Mutating a minibinder against a viral sigma-70 region 4 protein

The target is a viral RNA polymerase sigma-70 region 4 domain-containing protein: MTTKDYLNQISYYNKIIDNKLIEITQYKELSYSISAVVNEERVMSSSDPDKTGCGYVRLEQMEESLDKLIDKYIDVKNKIIEQIEQINNEDYYTVLFLRYVRKFTFEKIANETGWCWRQVHRIHAKALQAFEDKYGSEYL

The starting binder has 65 residues: SEEAVKALLKFFRENPDEAANADALVRIYRLAGGLSDKLSGKYVNQYFEIKNAYLEAMAPYADPD

Co-folded model of the target and the binder:
Amino acid sequence: MTTKDYLNQISYYNKIIDNKLIEITQYKELSYSISAVVNEERVMSSSDPDKTGCGYVRLEQMEESLDKLIDKYIDVKNKIIEQIEQINNEDYYTVLFLRYVRKFTFEKIANETGWCWRQVHRIHAKALQAFEDKYGSEYL
Amino acid sequence: SEEAVKALLKFFRENPDEAANADALVRIYRLAGGLSDKLSGKYVNQYFEIKNAYLEAMAPYADPD
């Protein structure tokens, strides 16, 4: 795993969590629509409890899976932030934090720091090397 | 707390770049988690509408990652 890939784990987990939450939300909307139809046909006899129970169990399993992904995301993010905070160079810390934790574009980093775009890229390359020198044995 | 979710969504409408922040999704999910399935779905969809509109508007200017 490259240093850039290691630092990009925050973005990676965030994308997986996005997709999972979209799936859960679509499932909830389907269940609501089914519930609305059943209420309109109240003259019918009792619905099959297994059908209703199956839907609830699947949603619960999906939400449990998402909660585990969120826990992993938080653990990974906190570890990476602590590692970045230990970089003993204020410029390297700033670029790594803004790029990989805040997910800023290089243009936005330049605007926030007052550095030109070339200087942002130069500092970023040095910051990656400094991070790798200190922590590379944990993920390379 | 429906009022907390509404307030956070209002903030994201006024600051769409904050909806793309790495933590924004987690904040919306956790605040909405105490609501009914109907309300949580409604508000999570509103969050994604804000985020996706911003990301689509910014796509021509995005850095390669």

The site is mostly helical. Binder helices 3 and 4 cover a hydrophobic patch that includes target Ile17, Leu21, Ile22, Leu66, Ile70 and Tyr73, while acidic binder residues pair with target Lys77, Arg99, Arg102 and Lys108. All structures and outcomes here come from computation, not from experiment. Each step mutates the template, meaning the best binder so far, and only improvements are carried forward.

Step 1. Tyr29Val and Lys38Phe replace a tyrosine that lies against target Leu21, Leu66 and Ile70 and hydrogen-bonds to Asp67, and a lysine bonded to target Tyr32. Applied to this binder, the pair is predicted to be neutral for binding. Val29 makes no lasting contact, but the pose shifts: Phe38 reaches target Leu21, and binder Leu35 meets target Leu66 and Asp67, which may compensate.

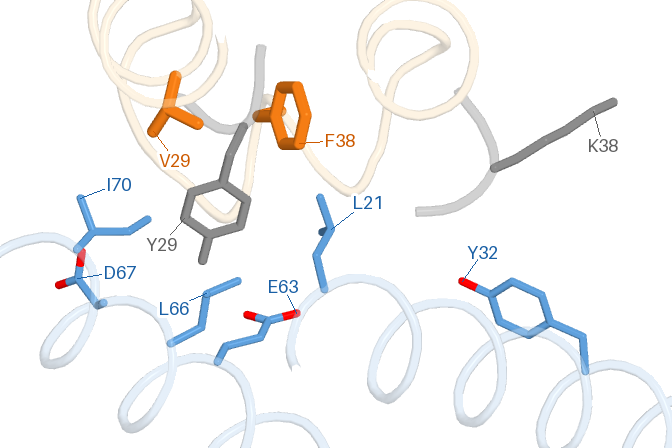
Tyr29Val and Lys38Phe near target Leu21, Tyr32 and Leu66, with old side chains gray, new ones orange and target residues blue. The close-ups each come from a single predicted structure, whose polar contacts are dashed; a bond that most other predictions lack is treated as absent in the text.

Step 2. Asp17Leu and Lys38Asn alter the residues that form a salt bridge with target Lys108 and a hydrogen bond with target Tyr32. Predicted binding goes down sharply. The binder cannot be placed reliably; since position 38 has already tolerated a change, losing Asp17's charge is a plausible but unproven cause.

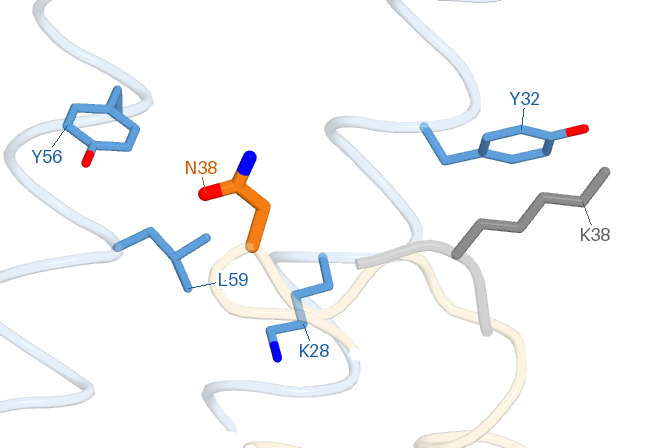
Lys38Asn overlaid on the template's pose, near target Lys28, Tyr32 and Leu59.

Step 3. Leu25Pro and Pro64Leu replace a leucine resting on target Ile17, Asp18 and Leu21, and a proline grazing target Arg99. With the template as the baseline, they greatly raise predicted affinity, and both are carried forward. Pro25 touches only target Ile17, Leu64 has no steady partner, and binder Ala22 settles against target Asn14. These contacts hardly explain the gain, though proline may stiffen the first turn of helix 3.

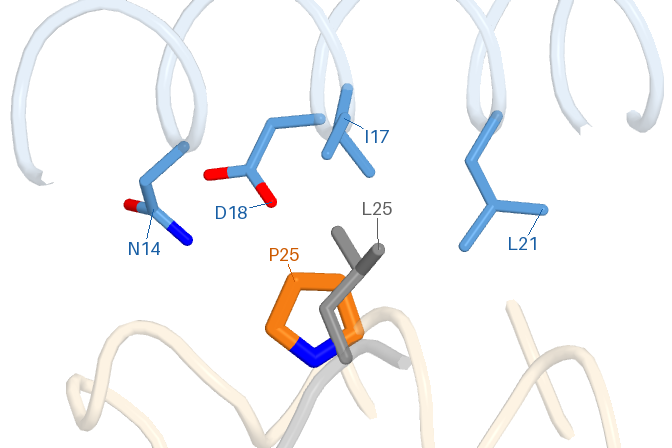
Leu25Pro beside target Asn14, Ile17, Asp18 and Leu21.

Step 4. Lys38Tyr and Asp65Trp change a lysine lying on target Tyr32 and an aspartate that pairs with target Arg99 and touches Phe106. Relative to the template, this is predicted to be a far poorer binder. No dependable pose emerges; either bulky ring might be hard to accommodate.

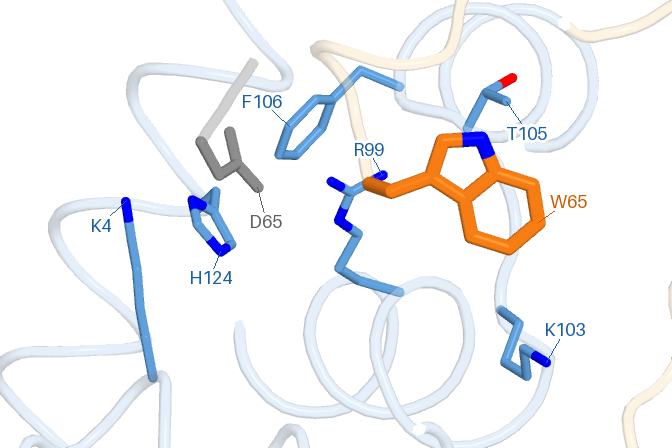
Asp65Trp overlaid on the template's pose, near target Lys4, Arg99 and Phe106.

Step 5. Tyr29Lys and Asp65Glu replace the ring on target Leu21, Leu66 and Ile70 and lengthen the acid paired with target Arg99. Together they are predicted to be highly detrimental to binding. The pose is uncertain, but a charge facing that hydrophobic patch could be costly, and Glu65 may also contribute.

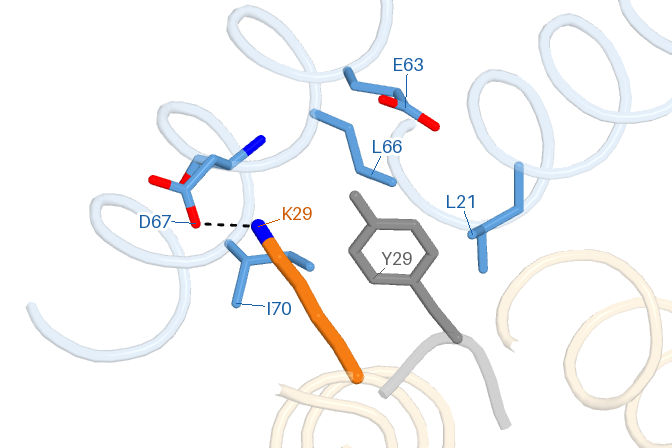
Tyr29Lys with target Leu21, Leu66, Asp67 and Ile70.

Step 6. Ala22Phe and Gly41Ala enlarge a loop residue touching target Asn14 and Tyr73, and a helix residue skimming target Thr25 and Glu29. Modelled binding goes up, and both join the template. Phe22 also reaches target Ile10, Ser11, Val101 and Lys103, while Ala41 stays in light contact. Alanine may steady helix 4, or the loop may sit better; the two effects are not separated here.

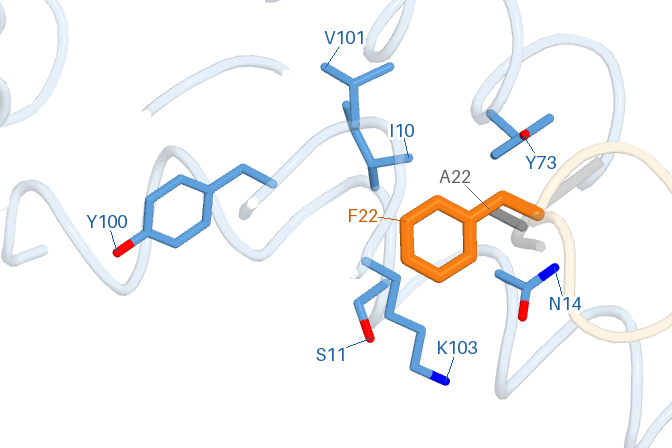
Ala22Phe among target Ile10, Asn14, Tyr73 and Val101.

Step 7. Asp17Tyr and Phe48Ile replace the acid paired with target Lys108 and the ring covering target Asp18, Leu21 and Ile22. Against the template, they lower predicted affinity steeply. Tyr17 only brushes target Arg102 and Lys108, and Ile48 keeps just target Ile22. The lost salt bridge and the reduced packing could each matter.

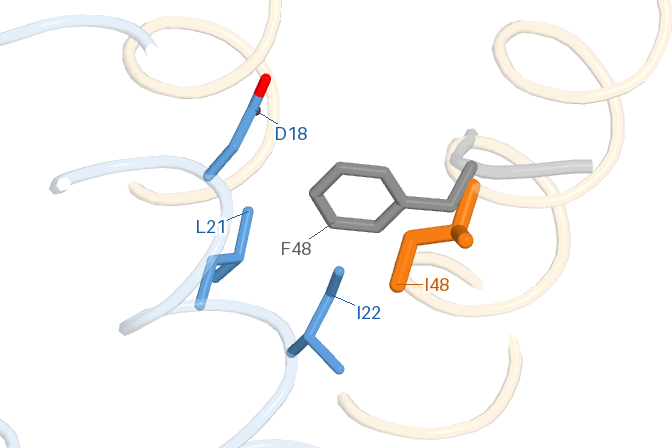
Phe48Ile beside target Asp18, Leu21 and Ile22.

Step 8. Arg30Val and Val44Ile alter an arginine at the fringe of target Ile70 and Ile74, and a valine seated on target Leu21 and Thr25. The variant is expected to be a much poorer binder than the template. Its placement is unresolved. Ile44 might crowd the interface, or β-branched Val30 might weaken helix 3.

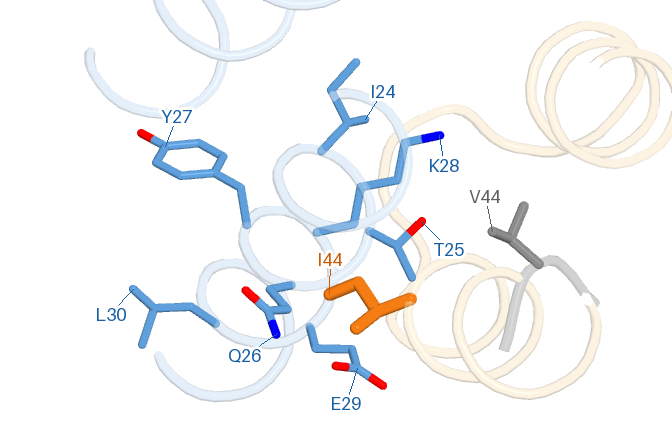
Val44Ile overlaid on the template's pose, near target Thr25, Lys28 and Glu29.

Step 9. Gly33Lys adds a side chain where the binder has no lasting target contact. The mutation is predicted to be neutral for binding, so it is not kept. Lys33 forms a salt bridge with target Asp67, perhaps gaining only enough to pay for desolvating and ordering a flexible side chain.

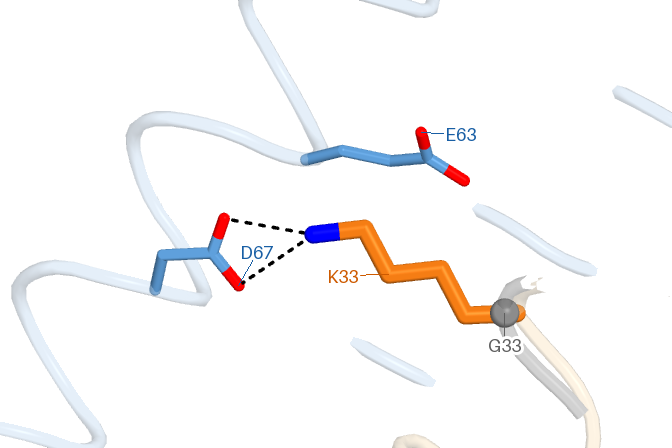
Gly33Lys near target Glu63 and Asp67.

Step 10. Ser40Phe replaces a serine hydrogen-bonded to target Lys28. Predicted binding stays put. Phe40 lies against target Leu21, Ile24 and Lys28, and binder Asp37 gains a salt bridge to that lysine, apparently an even trade for the hydrogen bond.

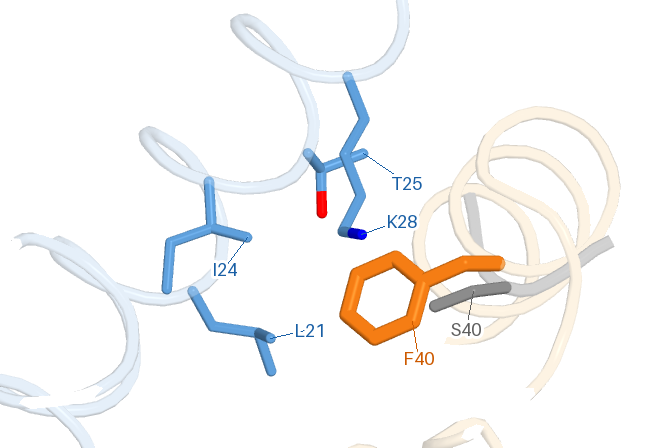
Ser40Phe with target Leu21, Ile24, Thr25 and Lys28.

Step 11. Asn45Lys and Phe48Arg replace an asparagine hydrogen-bonded to target Glu29 and the ring over target Asp18, Leu21 and Ile22. Computed affinity falls far below the template's. There is no trustworthy pose to inspect, but arginine probably suits the hydrophobic surface poorly, and Lys45 may add to the cost.

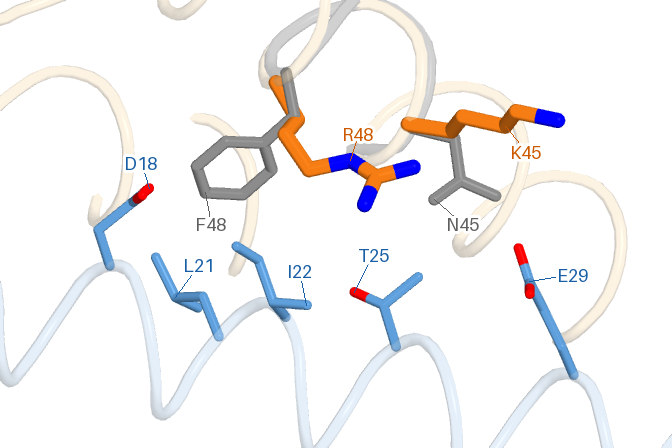
Asn45Lys and Phe48Arg near target Asp18, Leu21, Ile22 and Glu29.

Step 12. Gly33Lys and Val44Met change a glycine with no steady partner and the valine on target Leu21 and Thr25. Relative to the template, they are predicted to make a poorer binder. Lys33 again pairs with target Asp67 and Met44 keeps valine's partners, but binder Pro25 and Val26 lose target Ile17, and Val26 also loses target Tyr73. Since Gly33Lys alone is neutral, the longer methionine is the likely cause, perhaps by nudging helix 3 away.

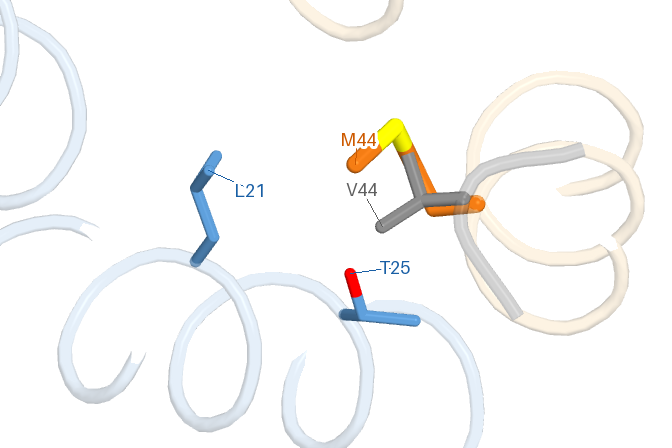
Val44Met beside target Leu21 and Thr25.

Step 13. Phe22Gly and Asp65Gly remove the ring set among target Ile10, Asn14 and Tyr73, and the acid paired with target Arg99. The predicted effect on binding is neutral, and the template stands. Both glycines merely graze the target, packing on target Ile17 thins, and binder Asp63 loses its salt bridge. The contacts do not explain this tolerance, which suggests that neither removed side chain is essential.

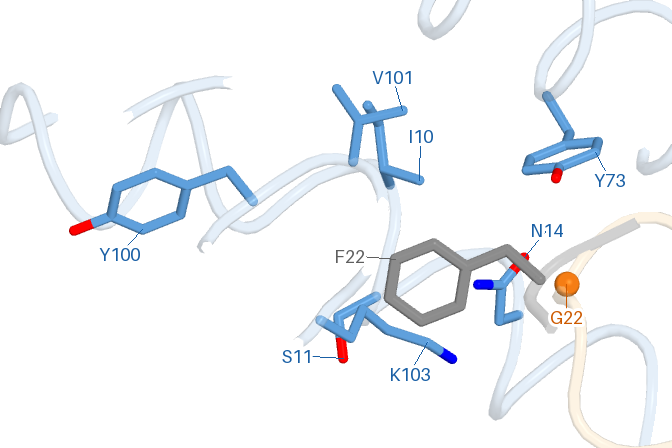
Phe22Gly among target Ile10, Asn14, Tyr73 and Lys103.

Step 14. Pro25Asn and Phe48His put polar groups in place of the proline on target Ile17 and the ring on target Asp18, Leu21 and Ile22. Modelled binding goes far down. The binder finds no well-defined position, possibly because it gives up backbone rigidity and hydrophobic character together.

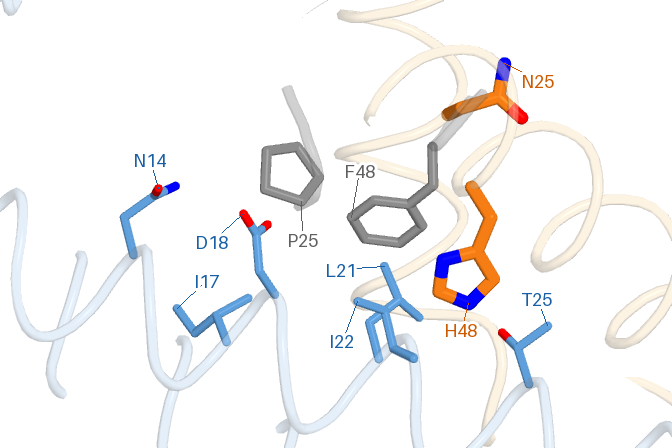
Pro25Asn and Phe48His overlaid on the template's pose, near target Ile17, Asp18, Leu21 and Ile22.

Step 15. Phe22Leu and Asp23Gln alter the ring beside target Asn14 and an aspartate bonded to target Tyr73 and Lys77. With the template as the baseline, they greatly lower expected affinity. The new contacts cannot be read reliably. Because position 22 tolerates even glycine, suspicion falls on Gln23, which cannot form the salt bridge to target Lys77.

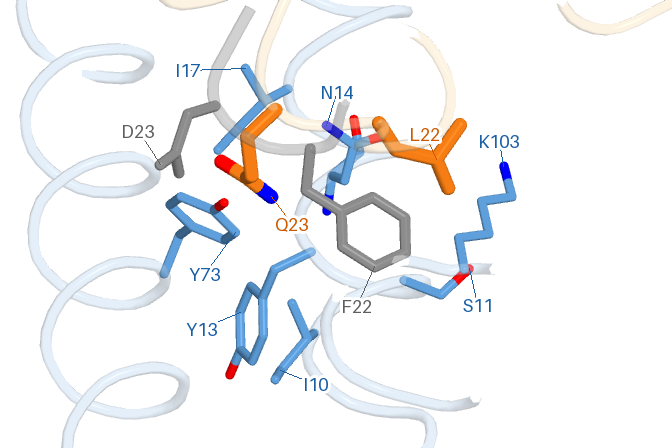
Phe22Leu and Asp23Gln overlaid on the template's pose, near target Ile10, Asn14 and Tyr73.

Step 16. Tyr29Glu and Asp63Leu replace the tyrosine bonded to target Asp67 and an aspartate that pairs with target Arg99 and bonds to the backbone of Phe106. The result is predicted to be a far poorer binder than the template. Glu29 still lies on target Leu21, Leu66 and Ile70 but brings its negative charge close to Asp67, while Leu63 touches only target Glu107. Repulsion and lost polar bonds may both contribute.

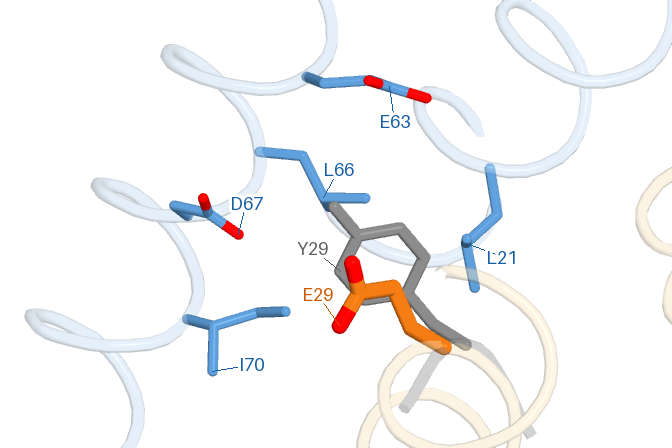
Tyr29Glu with target Leu21, Leu66, Asp67 and Ile70.

Step 17. Phe48His alone changes the ring over target Asp18, Leu21 and Ile22. It is predicted to be detrimental to binding. His48 hydrogen-bonds to target Asp18 and still touches Leu21 and Ile22, while binder Pro25 trades target Ile17 for Asp18. The new bond apparently cannot repay the loss of a larger, more hydrophobic ring. The drop is milder than in step 14, suggesting that Pro25Asn has its own cost.

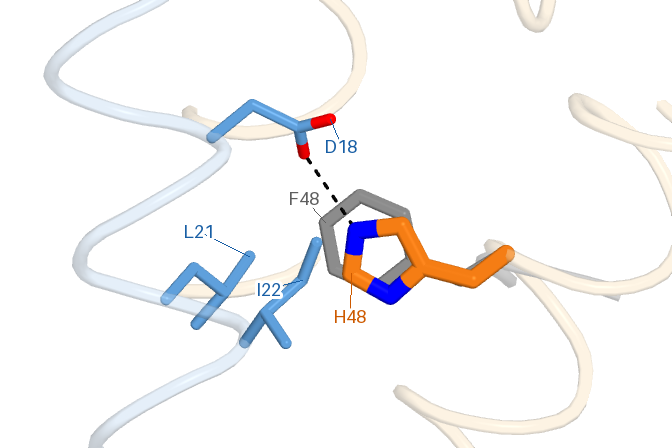
Phe48His beside target Asp18, Leu21 and Ile22.

Step 18. Phe22Pro replaces the ring touching target Ile10, Ser11, Asn14, Tyr73, Val101 and Lys103. Predicted binding goes up, and this becomes the template. Pro22 loses the position's backbone hydrogen bonds but rests on target Ile10, Asn14, Tyr73, Arg102 and Lys103. Binder Asp17, Asn21 and Lys51 gain contacts with target Lys108, Arg102 and Asn14, respectively. Proline probably holds the loop in a shape that seats its neighbors well.

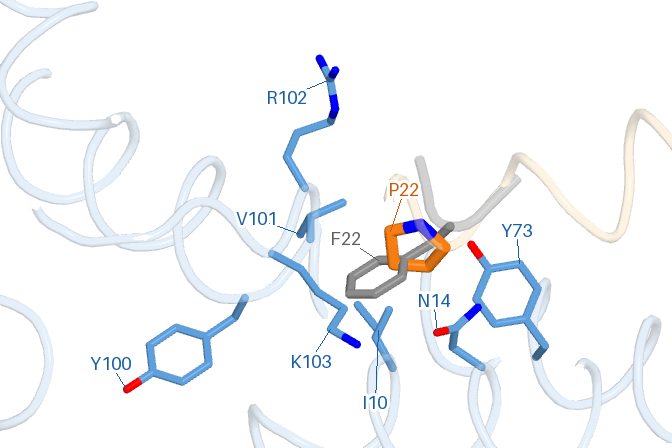
Phe22Pro among target Ile10, Asn14, Tyr73 and Arg102.

Step 19. Pro22Phe and Asn45Lys replace the proline lying by target Tyr73 and Arg102, and the asparagine bonded to target Glu29. Against the template, they sharply lower predicted affinity. Phe22 regains its earlier contacts and Lys45 forms a salt bridge with target Glu29, but binder Glu18 and Asn21 lose target Arg102. Undoing step 18 probably explains part of the fall, and its size suggests that Lys45 also hurts.

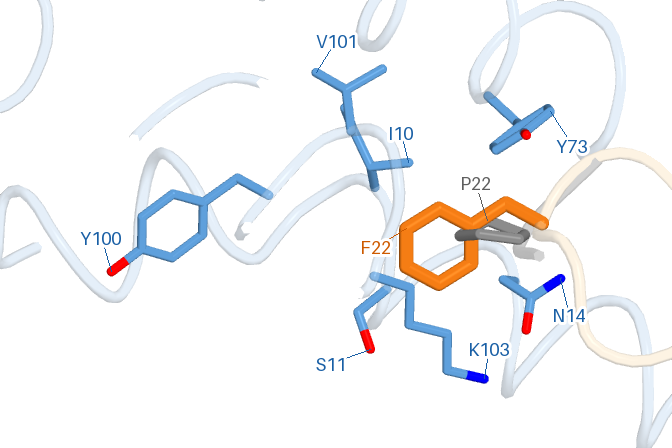
Pro22Phe among target Ile10, Asn14, Tyr73 and Val101.

The best design comes from step 18, carries Ala22Pro, Leu25Pro, Gly41Ala and Pro64Leu, and is predicted to bind far better than the start, with a confidently modelled interface: SEEAVKALLKFFRENPDEAANPDAPVRIYRLAGGLSDKLSAKYVNQYFEIKNAYLEAMAPYADLD

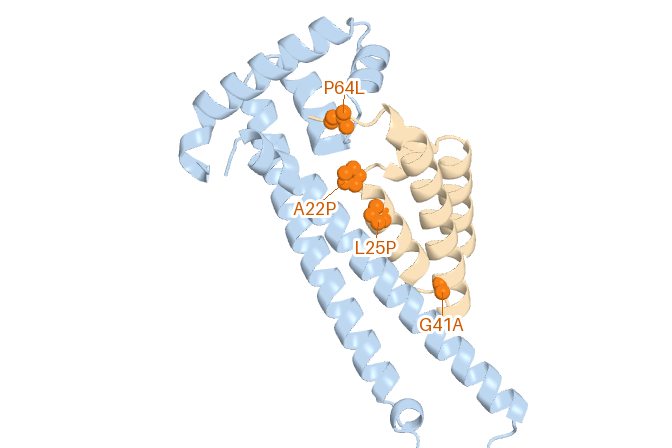
The whole final complex, with the target pale blue, the binder pale orange and side chains that differ from the start as orange spheres.

The predictions favor a closely fitted hydrophobic center. Binder position 48 prefers phenylalanine over target Leu21 and Ile22, and position 44 appears to need a compact valine. Binder Val26 and Tyr29 cover the surface around target Ile70. Proline is favored at binder position 22 and probably at 25, suggesting that backbone shape matters more there than side-chain size. Ala41 and Leu64 are carried along without separate evidence of benefit.

Around that center, the predictions favor keeping binder Asp17, Asp23 and Asp63 opposite target Lys108, Lys77 and Arg99, respectively, and a neutral Asn45 opposite target Glu29, although this evidence comes from paired mutations. They argue against charge at binder position 29, polar or smaller residues at 48, and extra bulk at 44. Added contacts at positions 33 and 40 bring no predicted gain, so a new salt bridge or more packing is not in itself a reason to keep a mutation.